# Mutational analysis of a minibinder against a Knr4/Smi1-like protein

The target is a bacterial Knr4/Smi1-like domain-containing protein.

Target sequence: MEIIEIIKKIEQDSNCRLVKRITDFTSELALPKDLNYFFSKYDSLQMFLDKPYGIKIVSSNEFIPTSKRLYPEDDVIWEELEGDISNEWYLIAESEQINQYISIDMSKSHFGYCYDSFLETHATPGDSQIIAKSFTELLEHLYSSKGENWFWLAENFESYGDAYDGR

Starting binder sequence: MKGYRKEMKKVPFEVRKVKLEVLKRKKEGLPVDSPDNDPSNVPGYEDYEEYFKILDERRKNDVGGLIKYLKELD

Modelled complex:
């Protein structure tokens, strides 16, 4: 499914709130095309917040390295992560009250891959499941789950493996 | 008291550090067979493993229970 098609479905769903961008979008980062489209058109997206597994897609201002969101002002953790592949992971979605975060990979080799960044397991080898291979795929899965579960934790989810595999 | 909660929050960070060091050593072709490279030897690991099992099960099946549990740890 294309990014425009999933956004149309989301716009029509009263259990989601999609807010159009009023300000200009610019970025010094080269973004995946689908994410660039999203940030260029929309300021925020909240999905199924009245459900147990509600989640928000971050705004462009919140699109920062995931470790800086999870461990703010913690120079010790940031130093320990220096040189780690997780330095290329940016925050794409969160459900803060249950410590659930999702990262998108900005590295050349895994550009646009999305990872489970649960606070307890973020940047941990073997516990950083690849849950989508693009932002569009992530939205498709999140929308299809209707806020009823984390789709990547369902028994029928076909795993792509771990972010650290082959690294 | 609150000492237990503080120790539990530190353990996953220390486990991650061990796992990251193992990956670094494997990439460099260095030995990884050492007590220092075994995450199960991190102080508090046994209690953390039980704690994480609760968190992981609840986020799969009972997010309401997870929210309540996290609030009680604060």
């Amino acid at each position: 499914m294309e990014i425009i098609e999933i956004i149309k479905k989301i716009e029509q769903d009263s259990n989601c709130r999609l807010v159009k961008r009023i300000t200009d979008f610019t970025s010094e980062l080269a973004l995946p095309k689908d994410l660039n489209y999203f940030f260029s058109k929309y300021d925020s997206l909240q999905m199924f917040l009245d459900k147990p597994y509600g989640i928000k897609i971050v705004s462009s201002n919140e699109f920062i390295p995931t470790s800086k969101r999870l461990y703010p002002e913690d120079d010790v953790i940031w130093e320990e992560l220096e040189g780690d592949i997780s330095n290329e992971w940016y925050l794409i979605a969160e459900s803060e009250q249950i410590n659930q975060y999702i990262s998108i990979d900005m590295s050349k080799s895994h550009f646009g891959y999305c990872y489970d960044s649960f606070l307890e397991t973020h940047a941990t080898p073997g516990d950083s499941q690849i849950i989508a291979k693009s932002f569009t795929e992530l939205l498709e899965h999140l929308y299809s789950s209707k806020g009823e579960n984390w789709f990547w934790l369902a028994e029928n989810f076909e795993s792509y493996g771990d972010a650290y595999d082959g690294r | 008291m609150k000492g237990y909660r503080k120790e539990m929050k530190k353990v996953p960070f220390e486990v991650r550090k061990v796992k990251l060091e193992v990956l670094k050593r494997k990439k460099e072709g260095l030995p990884v067979d050492s007590p220092d490279n075994d995450p199960s030897n991190v102080p508090g690991y046994e209690d953390y493993e039980e704690y994480f099992k609760i968190l992981d099960e609840r986020r799969k099946n009972d997010v309401g229970g997870l929210i309540k549990y996290l609030k009680e740890l604060d």

All structures and binding outcomes described here are computational predictions, not measurements.

## 1. Candidate L70P

L70P is strongly disfavored by the calculation, and the starting design remains the current lead. Leu70, in binder helix 3, rests against target Ile98, whereas the proline variant cannot be placed reliably. Proline lacks a backbone amide hydrogen and probably distorts the helix at this hydrophobic contact.

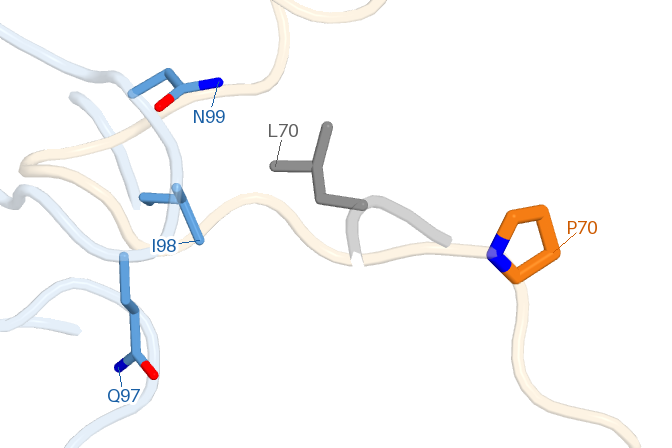
L70P overlaid on the earlier pose near target Gln97, Ile98 and Asn99, with the old side chain gray, the new one orange and target residues blue. Each close-up shows one of several predicted models, with close polar atoms joined by dashes; the description keeps to bonds found in a majority of the models.

## 2. Candidate K17H

The K17H candidate is predicted to bind more weakly and is set aside. Neither residue at this helix 1 position touches the target consistently, so contacts do not explain the loss.

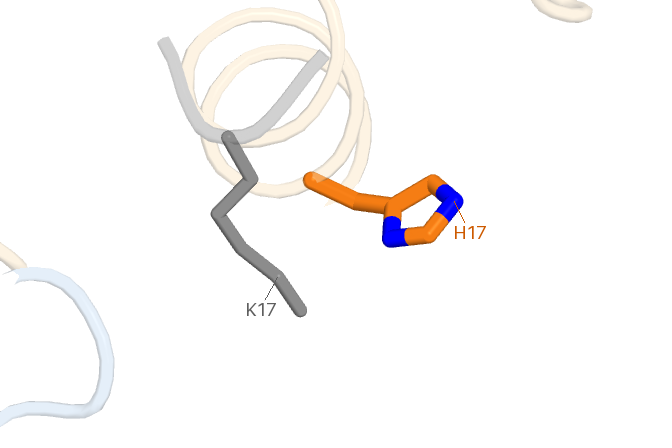
K17H, with the old binder overlaid on the new pose and no target residue near enough to draw.

## 3. Candidate R16W

R16W leaves predicted binding about the same and is not retained. In binder helix 1, Arg16 only grazes target Ile77. Tryptophan lies against target Glu80, Leu81 and Thr124 and hydrogen-bonds to the Ala123 backbone. The binder shifts, and its Lys19 bonds to the backbone of target Pro125, yet the added contacts bring no net advantage.

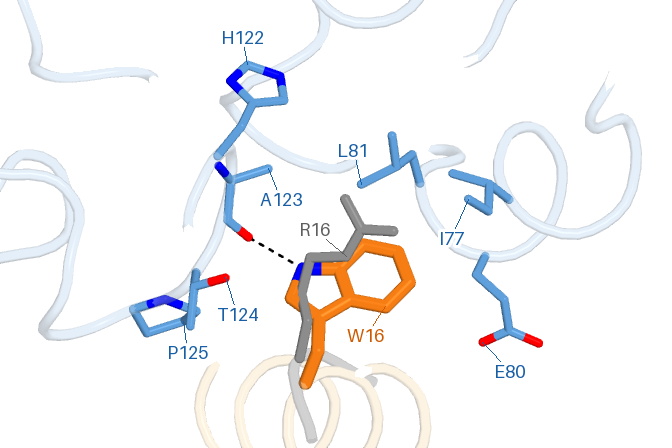
R16W beside target Ile77, Glu80, Leu81, Ala123 and Thr124.

## 4. Candidate F13I

The calculation strongly disfavors F13I, which is dropped. Phe13 in binder helix 1 has no persistent target contact, but with isoleucine the binding mode becomes uncertain. Lost contacts cannot account for this; a β-branched side chain may suit the helix poorly.

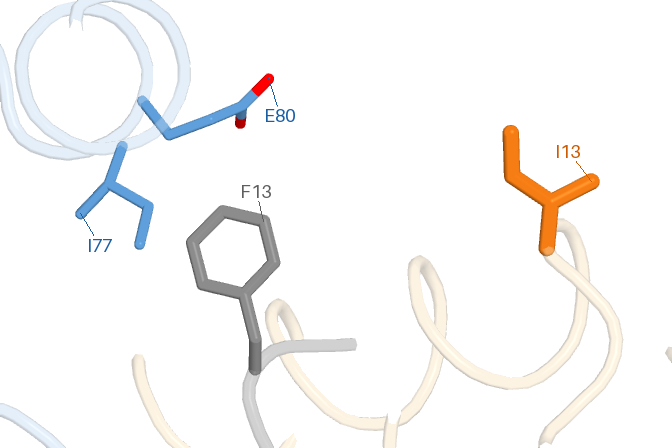
F13I overlaid on the earlier pose near target Ile77 and Glu80.

## 5. Candidate R16I

Much weaker binding is predicted for R16I, so the current lead stands. Binder Arg16 merely brushes target Ile77, yet the variant has no dependable placement. Since tryptophan is tolerated, branching near the helical backbone is a likelier cause than loss of charge.

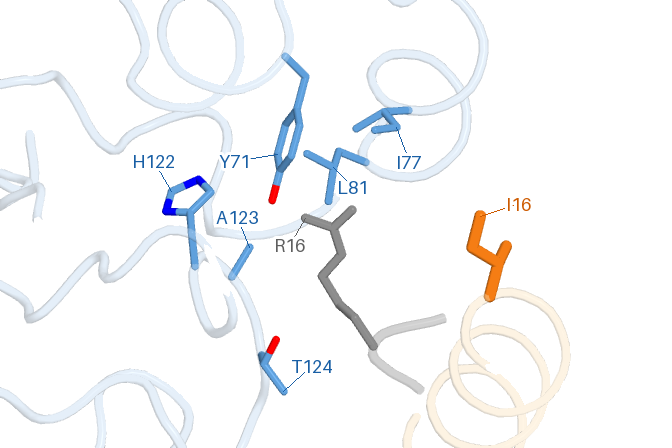
R16I overlaid on the earlier pose near target Tyr71, Ile77, Leu81 and Thr124.

## 6. Candidate P12Y

P12Y is strongly favored by the calculation and becomes the current lead. Pro12 in binder helix 1 makes no lasting contact. Tyrosine settles against target Glu120, Thr121 and Thr124, hydrogen-bonding to Thr124 and the His122 backbone. As the binder repositions, its Arg5 and Lys9 form salt bridges with target Glu120 and Asp75, respectively, and its Phe13 meets target Val76. The gain plausibly reflects both a hydroxyl-bearing ring that suits this polar loop and the removal of proline from a helix.

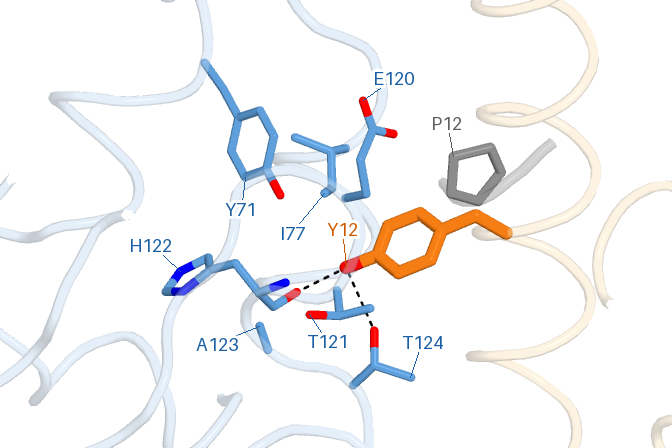
P12Y beside target Glu120, Thr121, His122 and Thr124.

## 7. Candidate R59L

With R59L, the binder is predicted to bind far more weakly, and the mutation is discarded. Arg59 in binder helix 2 forms a salt bridge with target Asp116, hydrogen-bonds to Gln100 and lies against Phe118 and Leu153, while its backbone bonds to target Tyr53. Leucine offers hydrophobic surface but no polar tip, which may explain why no reliable complex emerges.

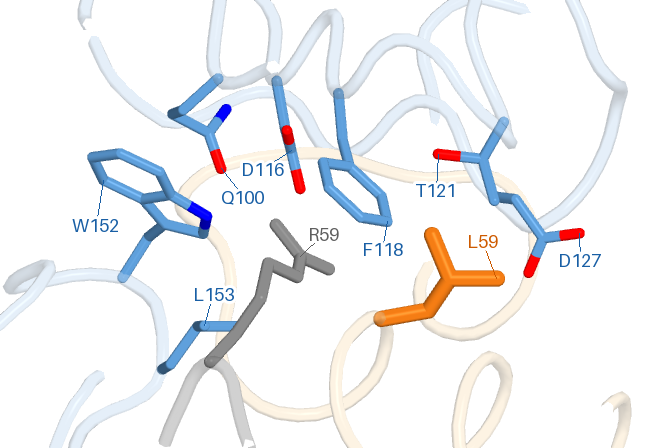
R59L overlaid on the earlier pose near target Gln100, Asp116, Phe118 and Leu153.

## 8. Candidate K9F

The K9F candidate is predicted to bind more tightly, and the mutation joins P12Y in the current lead. This helix 1 position trades a salt bridge with target Asp75 for packing against target Tyr71, Pro72 and Leu119. Covering that nonpolar patch is probably worth more than the ion pair. Meanwhile, binder Phe13 moves from target Val76 to Tyr71, and binder Tyr12 loses its packing against target Thr124.

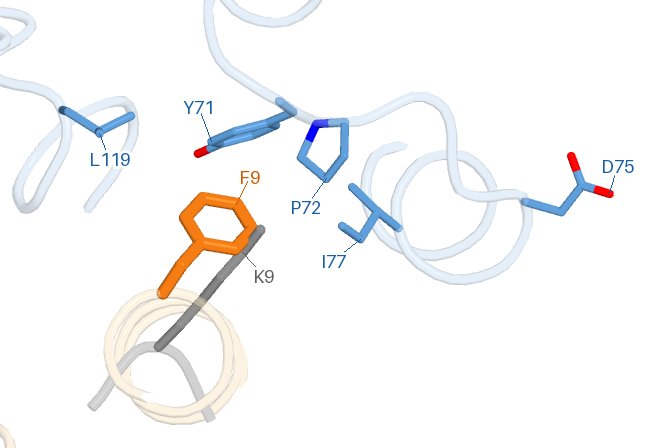
K9F beside target Tyr71, Pro72, Asp75 and Leu119.

## 9. Candidate I67L

The calculation is essentially indifferent to I67L, which is not adopted. Both isomers contact target Gln97 and Ile98 from binder helix 3, suggesting some latitude in shape. Elsewhere, binder Lys27 gains a hydrogen bond to the backbone of target Arg167, while binder Arg5 loses one to target Asn99.

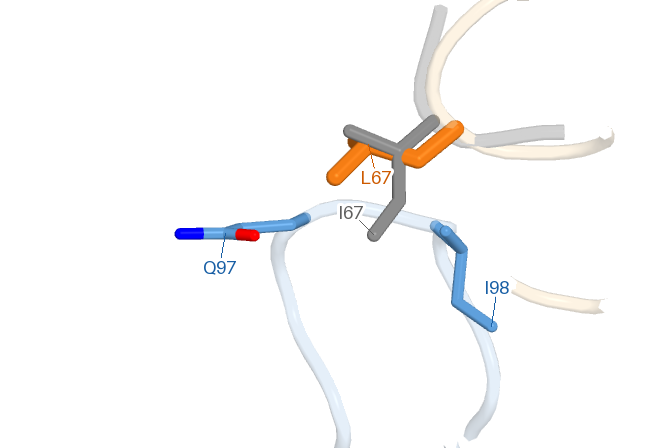
I67L beside target Gln97 and Ile98.

## 10. Candidate Y51R

Y51R is disfavored by the calculation, leaving the current lead unchanged. Tyr51 in binder helix 2 both leans on target Glu120 and hydrogen-bonds to it. Arginine substitutes a salt bridge, which apparently does not make up for the fit of the ring and hydroxyl.

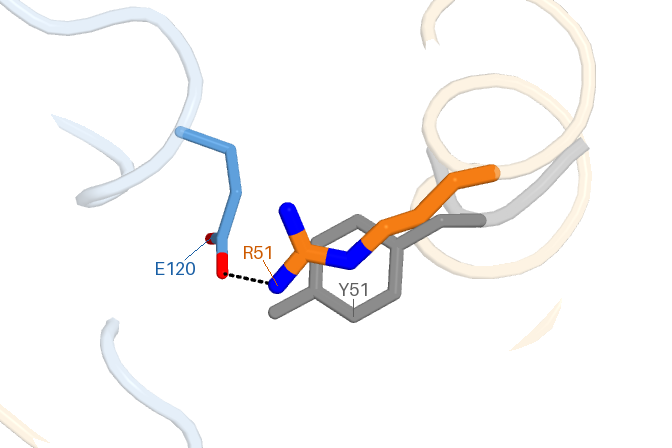
Y51R beside target Glu120.

## 11. Candidate F13R

Tighter binding is predicted for F13R, which is carried forward with P12Y and K9F. In the preceding lead, binder Phe13 touches target Tyr71 and Ile77. Arginine keeps the Ile77 contact and adds a salt bridge to target Glu80, although binder Arg16 loses a hydrogen bond to the target Ala123 backbone. A long stem with a positive tip seems well matched to this partly hydrophobic, partly acidic target helix.

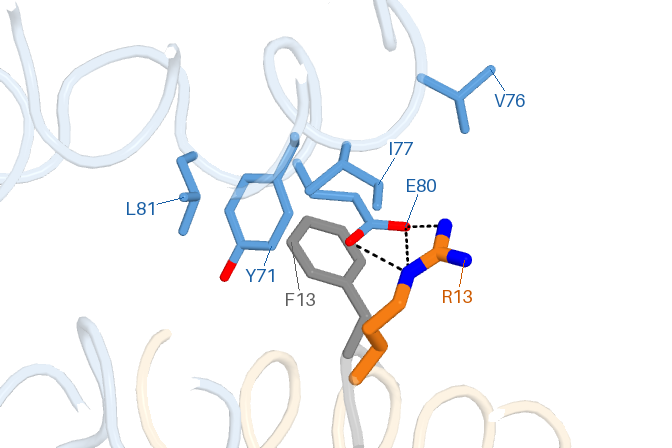
F13R beside target Tyr71, Ile77 and Glu80.

## 12. Candidate Y51R

On the updated lead, Y51R is predicted to bind far more weakly and is rejected. Binder Tyr51 hydrogen-bonds to target Glu120, whereas arginine now finds no stable partner. The absence of a compensating salt bridge may explain the larger penalty. New contacts from binder Met1, Lys19 and Arg59 to target Leu119, Thr124 and Ile98, respectively, do not offset it.

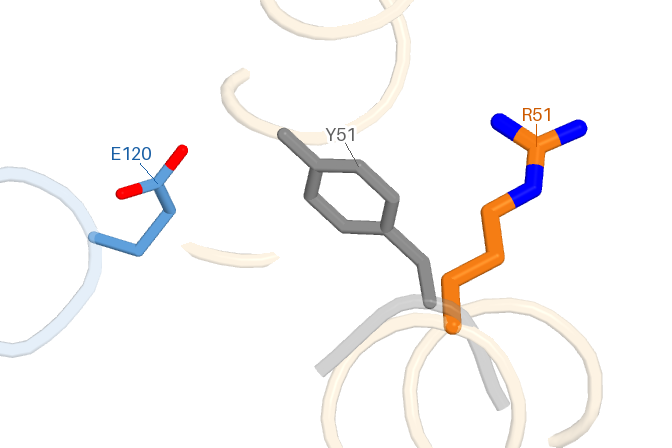
Y51R shown with target Glu120.

## 13. Candidate D36E

D36E makes no appreciable difference to predicted binding and is not kept. Neither acidic residue engages the target steadily from this binder loop. Binder Phe52 loses contact with target Glu120 at no evident cost.

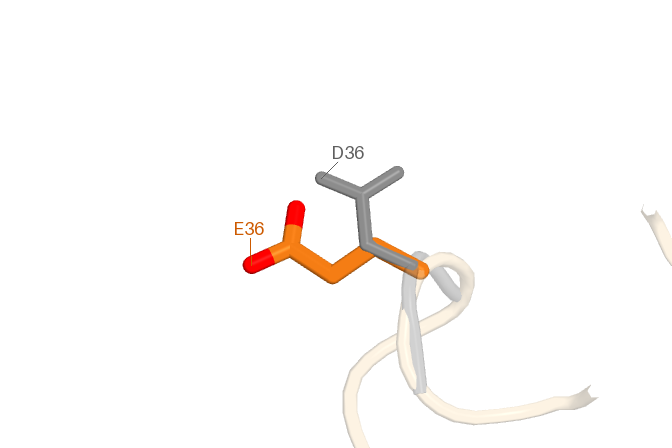
D36E, with no target residue near enough to draw.

## 14. Candidate V63T

The calculation disfavors V63T, so valine stays. Val63 in binder helix 3 nestles among target Pro52, Tyr53, Ile98 and Trp150, and its backbone bonds to Tyr53. Threonine hydrogen-bonds to Tyr53 and keeps most of the packing but loses Trp150, while binder Arg5 loses its bond to the target Ile98 backbone. Because the two side chains are similar in size, this site appears to prefer a methyl to a hydroxyl.

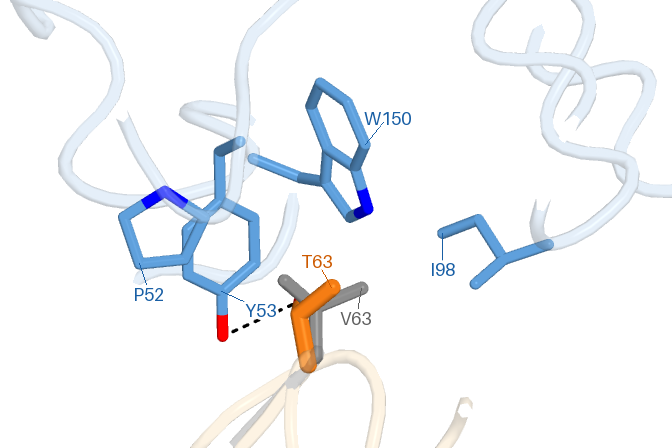
V63T among target Pro52, Tyr53, Ile98 and Trp150.

## 15. Candidate R59S

R59S is strongly disfavored by the calculation and is not retained. Binder Arg59 holds target Asp116 and Gln100 while lying along Phe118, Trp150 and Leu153. Serine is presumably too short to span these partners, and the binder's position becomes uncertain.

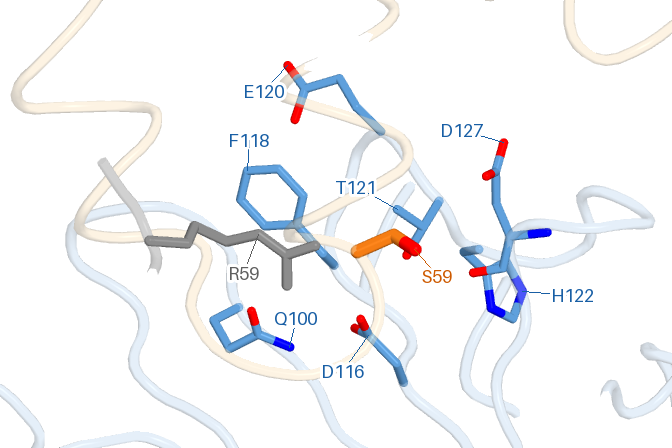
R59S overlaid on the earlier pose near target Gln100, Asp116 and Phe118.

## 16. Candidate R59V

Far weaker binding is predicted for R59V, and the current lead stands. Valine cannot reproduce the bonds from binder Arg59 to target Asp116 and Gln100, and no well-defined complex results. Together with leucine and serine, it suggests that this site needs both reach and positive charge.

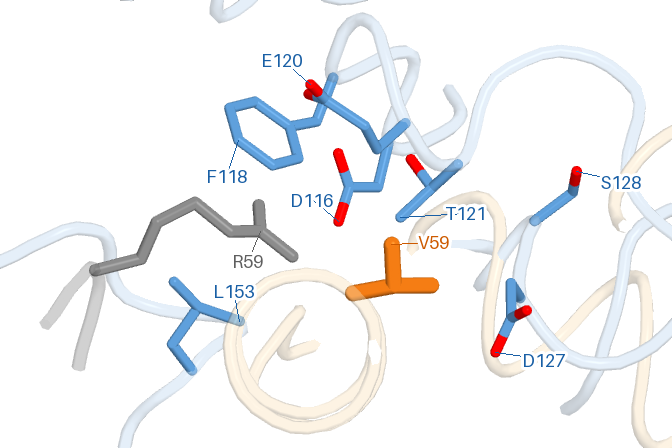
R59V overlaid on the earlier pose near target Asp116, Phe118 and Leu153.

## Final design and interface preferences

The best design combines K9F, P12Y and F13R and is predicted to bind far more tightly than the start, with a confidently modelled interface.

Final binder sequence: MKGYRKEMFKVYREVRKVKLEVLKRKKEGLPVDSPDNDPSNVPGYEDYEEYFKILDERRKNDVGGLIKYLKELD

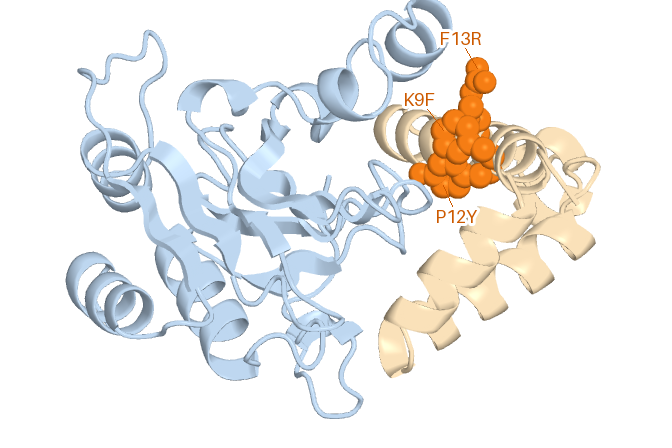
The final complex, with the target pale blue, the binder pale orange and the side chains from K9F, P12Y and F13R as orange spheres.

On binder helix 1, the predictions favor an aromatic residue at position 9 against target Tyr71 and Leu119, tyrosine at 12 against the target loop from Glu120 to Thr124, and arginine at 13 beside target Ile77 and Glu80. On helix 2, they favor tyrosine at 51 for target Glu120 and especially arginine at 59 for target Asp116, Gln100 and the adjacent hydrophobic surface. On helix 3, they favor aliphatic residues at 63, 67 and 70 around target Ile98.

The predictions argue against proline at binder positions 12 and 70, isoleucine at 13 and 16, histidine at 17, threonine at 63 and shorter, uncharged residues at 59. Charge pairing alone is a poor guide: arginine is favored at 13, where it also packs, but aromatic residues are preferred over salt-bridging ones at 9 and 51.